# An antibody Fv against a DnaA N-terminal domain

The target was a DnaA N-terminal domain-containing protein from the bacterial candidate phyla. DnaA is the protein that initiates chromosome replication in bacteria.

Target sequence: MNSEELWQAVLAQLQLSLSPASFTTWFKNTKISSLEKNTAIISVPNSFVKEWLEQKYTKTILKILHSLNEDIKEIRYEIKSVKKEEKSRETLLF

Starting heavy and light variable domains: VH: EVQLQQSGTVLARPGASVKMSCEASGYNLYAFNIHWLKKRPGQGLEWIGTILLGFGSTSYNQRFKGKAKLTAVTSTSTAYMELSSLTNEDSAVYYCTRLRVYLGDEDDPDYWGQGTTLTVSS VL: DIQMTQTTSSLSASLGDRVTISCRASQDISDYLTWYQQKPDGTVKLLIYYADNLESGVPSRFSGSGSGTDYSLTISNLEQEDVANYFCQQALEYPLTFGGGTKLEIK

Predicted starting complex, target first:
Amino acid sequence: MNSEELWQAVLAQLQLSLSPASFTTWFKNTKISSLEKNTAIISVPNSFVKEWLEQKYTKTILKILHSLNEDIKEIRYEIKSVKKEEKSRETLLF
Amino acid sequence: EVQLQQSGTVLARPGASVKMSCEASGYNLYAFNIHWLKKRPGQGLEWIGTILLGFGSTSYNQRFKGKAKLTAVTSTSTAYMELSSLTNEDSAVYYCTRLRVYLGDEDDPDYWGQGTTLTVSS
Amino acid sequence: DIQMTQTTSSLSASLGDRVTISCRASQDISDYLTWYQQKPDGTVKLLIYYADNLESGVPSRFSGSGSGTDYSLTISNLEQEDVANYFCQQALEYPLTFGGGTKLEIK
């Protein structure tokens, strides 16, 4: 599985247990930005989402990722700005 | 391209059980939740529950626990719904769907099976 | 459970008309409202998500509005291809719940 497929699988599992509104709030515009040997780097849109996912979802996300790729032992978060020249209409929807 | 192909029309007697299928093609099995919906004449759709094909994980509407059982066979990319202890109230069209409920997923439209008609008659 | 109500079950209008279809939730759903079109052949298409966002590929004559508990789908410049059943769905919480639908016909 590539990083996009892995992240889609994580999101699909979270969709089963989270309300649709909660899922949209926390997981919109998230992705795996890189897979290192033992670490998945999760891109998040801002520091508020980063702190919330770190505190509430790290254990859950890691469990799902590890079930799909045994080499993944930890996750880390990075903030990825979308303030380029492109005006994101999806950002306006949140 | 994602397609959802449902099994054909079912005729059943009260008290019986039936199992209907939904074969999915053209997507990552681990990434899509398959929702099951019930449509009776003159009524809105009712959400029965959801299954994730690759994992077999399920979530049910409380009103359908004990009535519906969702399963999946990953090798054939097929979801199944079994309805038990049938009554006339179970006569409906049943849809399997991949609903797009979440914002920002502009590359993944919703997908609907064609429906399976169940008629329960004495 | 959140109940979704569409009080108008059928609606008849002429080509070129503007029609409005209403949907009411039993509690505030904070714009987590989706509109679907089901054509006579049974195919279903998402039209509007998050109350007023037009799905890609949907004609701009479709629009959504509303807030809180009261939401509307508006179809301007009605065309023959718009003959369908239109239903709403709340996307705030499980269980997912749907309106009863409004069948639109052309006179």
């Amino acid at each position: 599985m590539n990083s996009e497929e892995l992240w889609q699988a994580v999101l699909a599992q979270l969709q089963l247990s989270l309300s649709p509104a909660s899922f949209t709030t926390w997981f919109k515009n998230t992705k795996i930005s890189s897979l290192e040997k033992n670490t998945a780097i999760i891109s998040v849109p801002n520091s508020f989402v980063k702190e919330w996912l770190e505190q509430k979802y790290t254990k859950t996300i890691l469990k799902i990722l590890h079930s799909l790729n045994e080499d993944i032992k930890e996750i880390r978060y990075e903030i990825k700005s979308v303030k380029k020249e492109e005006k994101s209409r999806e950002t306006l929807l949140f | 391209e994602v397609q959802l192909q449902q099994s054909g029309t079912v005729l059943a007697r009260p008290g019986a059980s039936v199992k209907m299928s939904c074969e999915a093609s053209g997507y990552n099995l681990y990434a899509f939740n398959i929702h099951w919906l019930k449509k009776r004449p003159g009524q809105g759709l009712e959400w029965i529950g959801t299954i994730l094909l690759g994992f077999g994980s399920t979530s049910y509407n409380q009103r359908f626990k004990g009535k519906a059982k969702l399963t999946a066979v990953t090798s054939t990319s097929t979801a199944y719904m079994e309805l038990s202890s049938l009554t006339n109230e179970d006569s409906a069209v049943y849809y399997c769907t991949r609903l797009r409920v979440y914002l920002g997923d502009e590359d993944d439209p919703d997908y609907w099976g064609q429906g399976t008609t169940l008629t329960v008659s004495s | 459970d959140i109940q979704m109500t569409q009080t108008t079950s059928s609606l008849s209008a002429s080509l070129g008309d503007r029609v409005t279809i209403s949907c009411r939730a039993s509690q505030d759903i904070s714009d987590y409202l989706t509109w679907y079109q089901q054509k006579p052949d049974g195919t279903v298409k998402l039209l509007i998500y998050y109350a007023d966002n037009l799905e890609s590929g949907v004609p701009s004559r479709f629009s959504g509005s509303g807030s809180g508990t009261d939401y509307s789908l508006t179809i301007s410049n009605l065309e023959q291809e718009d003959v369908a059943n239109y239903f709403c769905q709340q996307a705030l919480e499980y269980p997912l719940t749907f309106g009863g639908g409004t069948k639109l016909e052309i006179k």

The site ran along the target's first helix, past Gln8, Ala12, Gln13, Gln15 and Leu16, then through a short loop at Leu18 and Ser19 into a helix beginning with Pro20 and Ala21. Leu68, from a later helix, lay at one edge. All structures and binding effects described here came from computation, not measurement.

Numbering is sequential along each chain rather than by an antibody convention. Binder residues are marked heavy or light. Each variant was compared with the parent sequence, meaning the best design up to that point.

## The CDR3 loops and the light-chain edge

Light Tyr94Asn replaced a CDR-L3 tyrosine that hydrogen-bonded to the backbone of target Gln15 and lay against Ser19 and Pro20. Predicted binding strength seemed level with that of the parent sequence, which was kept. The pose shifted, and the asparagine bonded to the backbone of target Leu18 while still touching Ser19. The new bond may have made up for the old one.

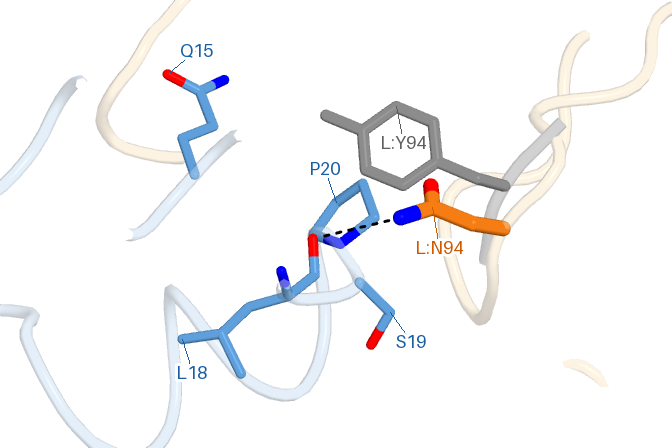
Light Tyr94Asn beside target Gln15, Leu18, Ser19 and Pro20, with the old side chain gray, the new one orange and target residues blue. Each close-up shows one of several predicted models, with close polar atoms joined by dashes; the text counts only contacts that most of the models share.

Heavy Tyr102Gln removed a CDR-H3 ring that rested on target Gln15, Pro20 and Phe23. The modelled interaction was undisturbed, and the change was not kept. In a shifted pose, the glutamine touched target Leu11 and hydrogen-bonded to the backbone of Thr30, suggesting that this loop could find alternative partners.

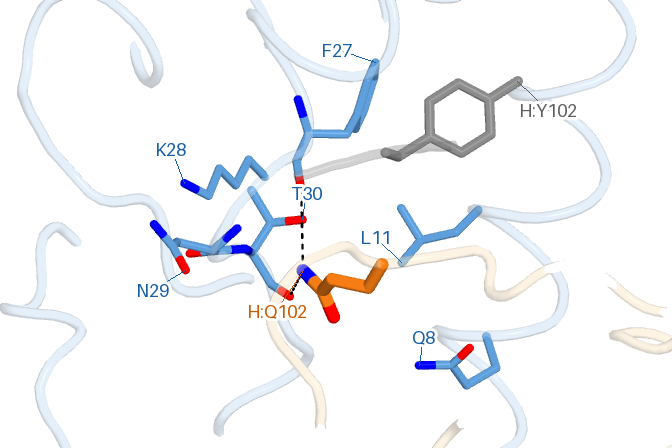
Heavy Tyr102Gln near target Leu11, Lys28 and Thr30, with the old binder laid onto the new pose.

Light Asn53Tyr altered a CDR-L2 residue that touched Leu93 in the target's C-terminal tail. Set against the parent sequence, the variant was predicted to be an equivalent binder and was not adopted. The tyrosine lay against target Arg89 instead, while CDR-H3 lost some packing. Exchanging one tail contact for another apparently offered little.

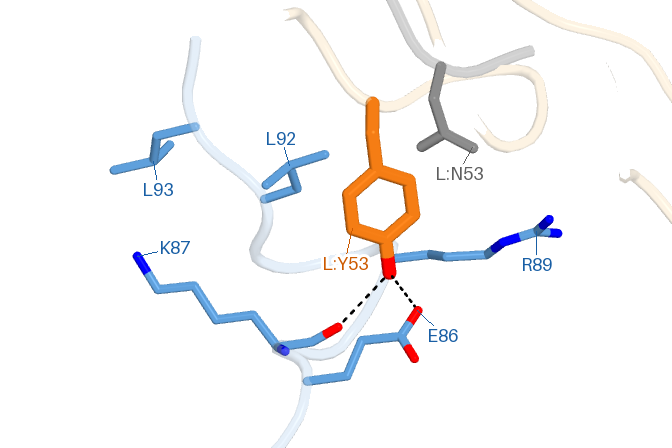
Light Asn53Tyr near target Arg89 and Leu93.

Light Tyr94Pro again replaced the tyrosine that reached target Gln15, Ser19 and Pro20. Relative to the parent sequence, it weakened the predicted association and was discarded. The proline only grazed Pro20, the pose moved, and heavy Asn33 lost its hydrogen bond to target Gln15. Unlike tyrosine or asparagine, proline cannot donate a hydrogen bond, which probably left this stretch of target backbone without a partner.

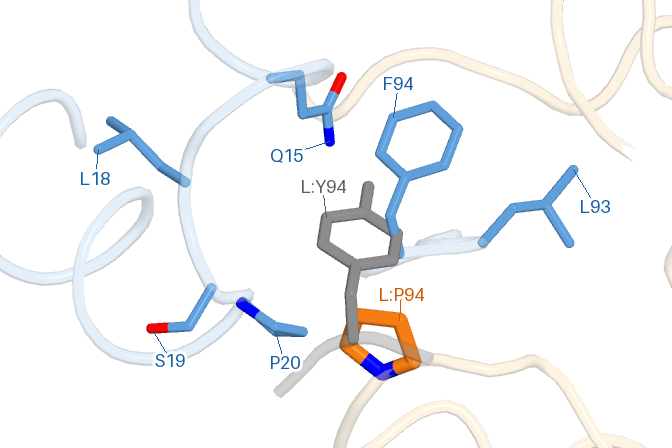
Light Tyr94Pro beside target Gln15, Leu18, Ser19 and Pro20.

Heavy Tyr102Arg put a positive charge in place of the ring that contacted target Gln15, Pro20 and Phe23. The computed verdict was no change in binding, so the tyrosine stayed. The pose shifted and the arginine formed a salt bridge with target Glu4, but heavy Ser57 lost its bond to target Gln13. Gains and losses may have cancelled.

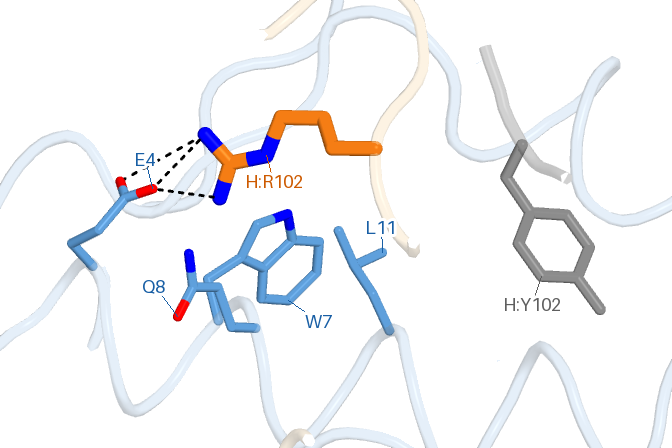
Heavy Tyr102Arg near target Glu4, Trp7 and Gln8, with the old binder laid onto the new pose.

Heavy Tyr102Leu swapped the same ring for a smaller hydrophobic side chain. Predicted binding again seemed on a par with the parent sequence, which remained in place. In another shifted pose, the leucine merely brushed target Thr24. With glutamine, arginine and leucine all tolerated, the ring's packing was probably dispensable.

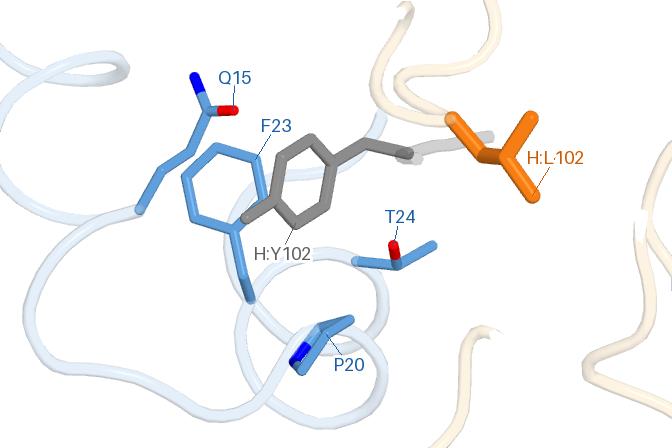
Heavy Tyr102Leu beside target Gln15, Pro20, Phe23 and Thr24.

Heavy Glu106Tyr changed a CDR-H3 residue with no consistent target contact. The computed interaction was essentially unaffected, and the change was left behind. The tyrosine reached target Gln8 as the pose moved, but covering this polar side chain seemingly added little.

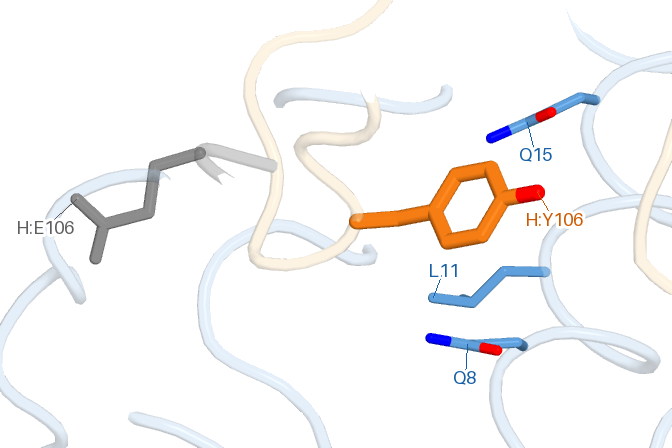
Heavy Glu106Tyr near target Gln8, Leu11 and Gln15, with the old binder laid onto the new pose.

Light Ala91Ser added a hydroxyl to a CDR-L3 residue that only skimmed target Pro20 and Ala21. The variant was modelled as an equivalent binder, and the parent sequence stood. Serine made the same faint contacts, with no target hydrogen bond to reward its polarity.

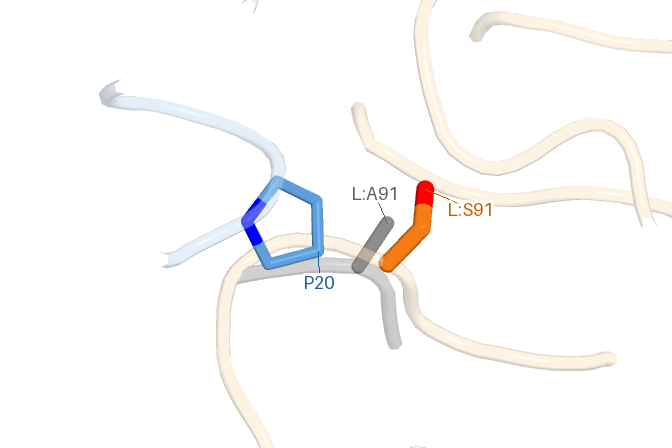
Light Ala91Ser beside target Pro20.

Light Leu92Thr changed a residue whose backbone hydrogen-bonded to the backbone of target Ala21. It did not appreciably alter the predicted association and was not retained. The bond survived, as might be expected for a contact that does not use the side chain.

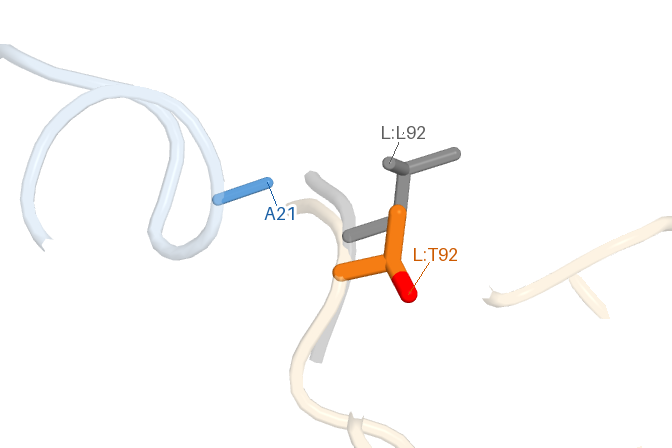
Light Leu92Thr beside target Ala21.

## CDR-H1 and CDR-L3 along the first helix and its loop

Heavy Ala31Thr enlarged a CDR-H1 residue that sat against target Gln8. The prediction was neither a gain nor a loss, so alanine stayed. Threonine kept the Gln8 contact, although light Tyr94 lost its bond to the target Gln15 backbone. There appeared to be room for a modestly larger side chain, but no benefit from it.

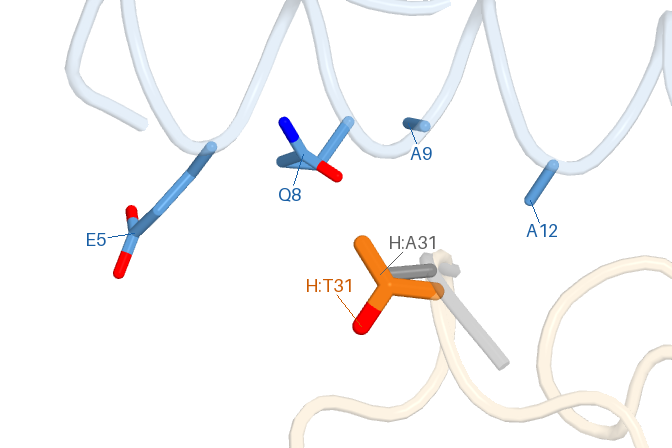
Heavy Ala31Thr facing target Glu5, Gln8, Ala9 and Ala12.

Heavy Asn33Leu replaced a residue that hydrogen-bonded to target Gln15 and the backbone of Ala12, and also touched Leu16. Predicted binding strength was higher than for the parent sequence, and this variant became the new parent. Leucine gave up the hydrogen bonds and packed against Ala12, Gln15 and Leu16. Those residues span a turn of helix and offer a largely nonpolar patch, which probably suited leucine better. A buried amide must shed its water, so its hydrogen bonds can yield little net benefit.

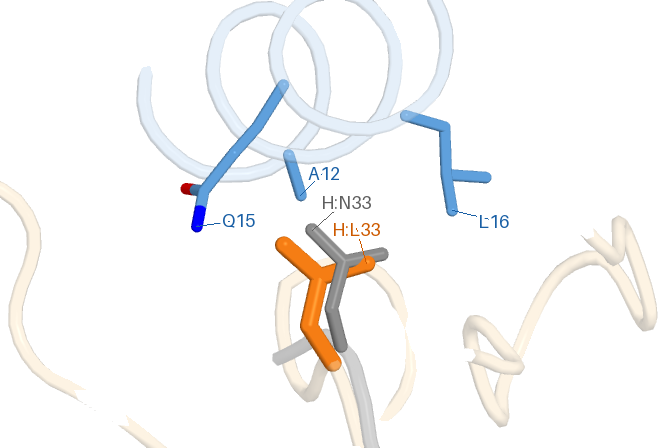
Heavy Asn33Leu against target Ala12, Gln15 and Leu16.

Light Tyr94Ser shortened the tyrosine, which in the new parent bonded to the target Gln15 backbone and contacted Leu18, Ser19 and Pro20. The change undermined the modelled interaction and was dropped. Serine made only marginal contact with Pro20. Although it carries a hydroxyl, it was probably too short to reach the target backbone as tyrosine and asparagine had.

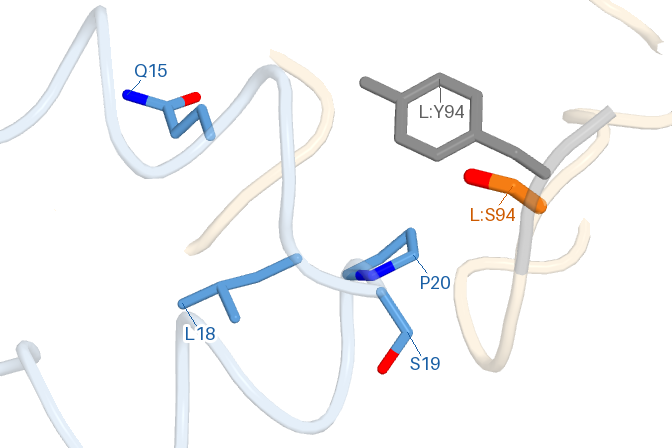
Light Tyr94Ser beside target Gln15, Leu18, Ser19 and Pro20.

Light Leu92Ser returned to the position that bonded backbone to backbone with target Ala21. The variant was predicted to bind about as well as the parent sequence and was not taken forward. The bond persisted, as it had with threonine, supporting the view that the side chain mattered little. Elsewhere, light Tyr32 gained contact with target Thr24, while heavy Asp105 came close to the like-charged target Glu86.

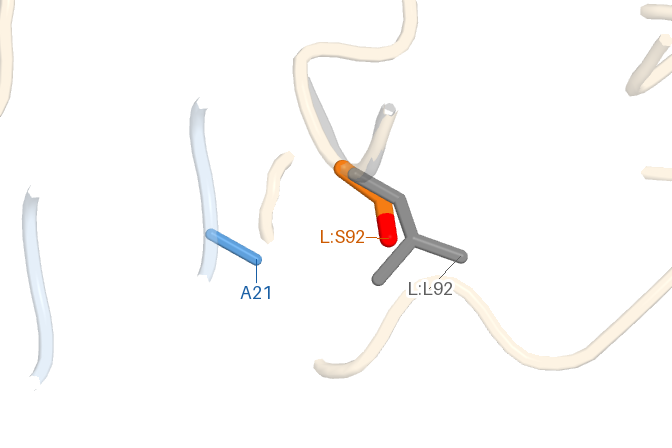
Light Leu92Ser beside target Ala21.

Heavy Ala31Met put a long side chain where alanine met target Gln8. It weakened the computed association relative to the parent sequence and was rejected. Methionine touched Glu5 as well as Gln8, so more contact did not mean a better prediction. A long, flexible, nonpolar group may have fitted this polar surface poorly, whereas the compact threonine had been tolerated.

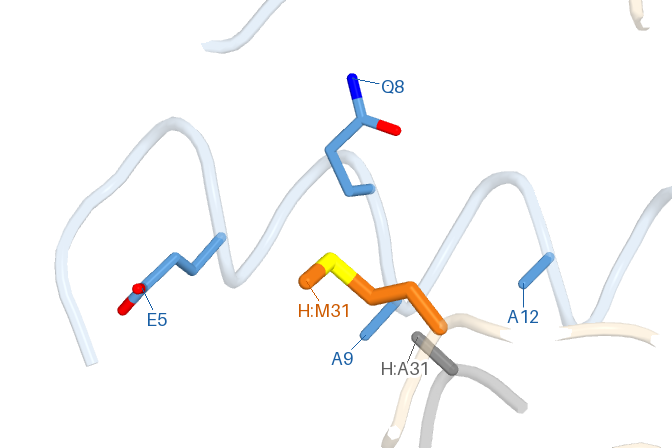
Heavy Ala31Met facing target Glu5, Gln8, Ala9 and Ala12.

## CDR-H2 and the base of CDR-H3

Heavy Leu52Asn replaced a CDR-H2 leucine that lay against target Ala12, Gln13 and Leu16. The predicted effect on binding was a gain, and the variant became the parent sequence, retaining heavy Leu33. Asparagine hydrogen-bonded to target Gln13. In addition, heavy Phe55 picked up target Ile64, and heavy Asn28 bonded to the backbone of target Glu5. An amide partner probably suited Gln13 better than a hydrocarbon did, and the smaller side chain may have let neighbouring residues settle closer.

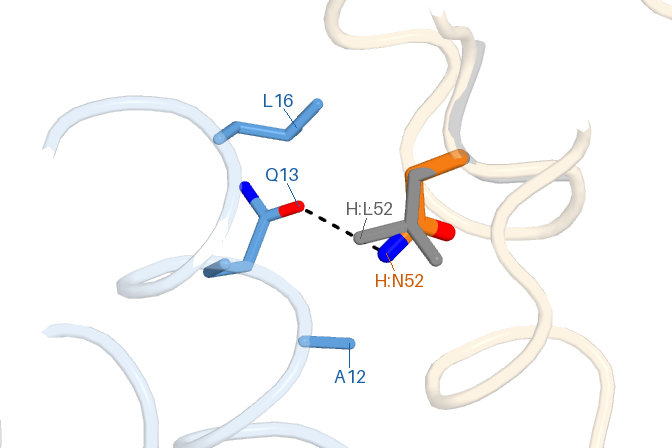
Heavy Leu52Asn beside target Ala12, Gln13 and Leu16.

Heavy Asn52Ser shortened the asparagine that now bonded to target Gln13. Predicted binding was lower than for the parent sequence, so asparagine stayed. Serine scarcely reached Gln13, and heavy Phe55 lost its contact with target Ile64. Being small and polar was apparently insufficient without the reach to make the hydrogen bond.

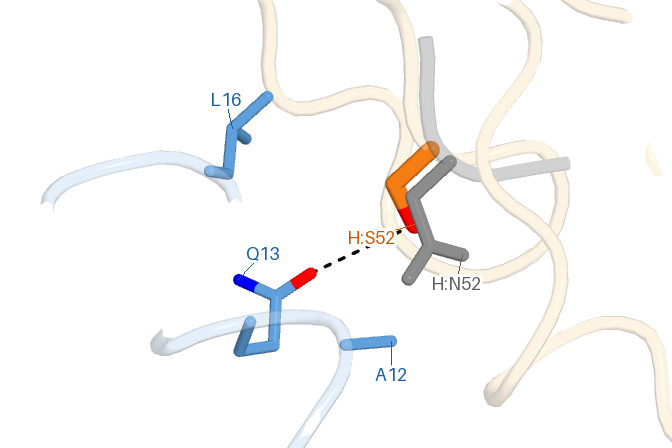
Heavy Asn52Ser beside target Ala12, Gln13 and Leu16.

Heavy Leu99Ala trimmed a residue at the base of CDR-H3 that had no lasting contact with the target. The modelled interaction suffered, and the change was not kept. Alanine made no steady contact either, but the pose shifted and heavy Asn28 lost its bond to target Glu5, despite some new packing elsewhere. Direct contacts did not explain the result; the leucine may have supported the shape of the loop.

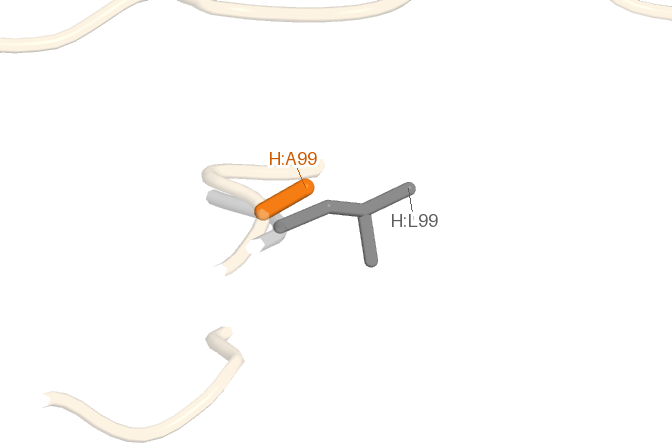
Close-up of heavy Leu99Ala, with no target residue near enough to be drawn.

## The whole interface

The best design carried heavy Asn33Leu + Leu52Asn, with the light chain unchanged. It was predicted to bind far better than the starting design, and its interface was modelled with confidence.

Final sequences: VH: EVQLQQSGTVLARPGASVKMSCEASGYNLYAFLIHWLKKRPGQGLEWIGTINLGFGSTSYNQRFKGKAKLTAVTSTSTAYMELSSLTNEDSAVYYCTRLRVYLGDEDDPDYWGQGTTLTVSS VL: DIQMTQTTSSLSASLGDRVTISCRASQDISDYLTWYQQKPDGTVKLLIYYADNLESGVPSRFSGSGSGTDYSLTISNLEQEDVANYFCQQALEYPLTFGGGTKLEIK

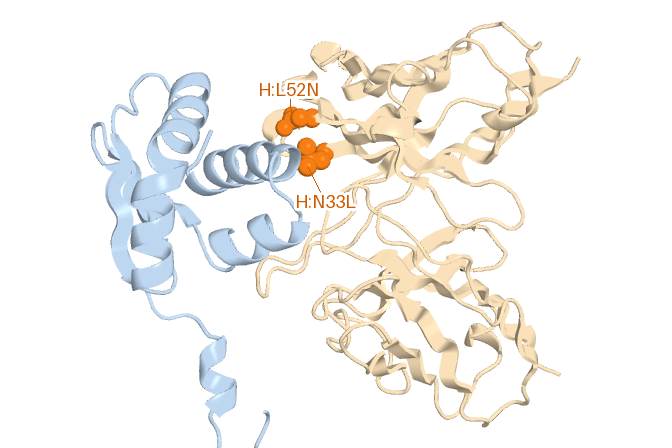
The final complex, with the target pale blue, the binder pale orange and the side chains changed by heavy Asn33Leu + Leu52Asn shown as orange spheres.

## What this target wants from a binder

The predictions favored matching each part of the first helix with its own chemistry. Heavy position 33 did better with a hydrophobic leucine against target Ala12, Gln15 and Leu16. Heavy position 52 did best with an asparagine that could hydrogen-bond to target Gln13, alongside heavy Ser57. Around them, heavy Thr50 met target Leu16, heavy Phe55 covered Ile64 and Leu68, and heavy Tyr30 also touched Leu68, although these supporting positions were never varied.

At the target's short loop, the predictions favored a side chain at light position 94 able to reach the backbone with a hydrogen bond, such as tyrosine or asparagine. Light position 92 contributed through its own backbone and accepted different side chains. Heavy position 31 suited something compact, while the changes tried at heavy 102 and 106 and light 53 and 91 made little computed difference.

The models argued against proline or serine at light 94, serine at heavy 52 and methionine at heavy 31. They also favored leaving heavy Leu99 in place rather than cutting it back to alanine, even though it had no steady contact with the target.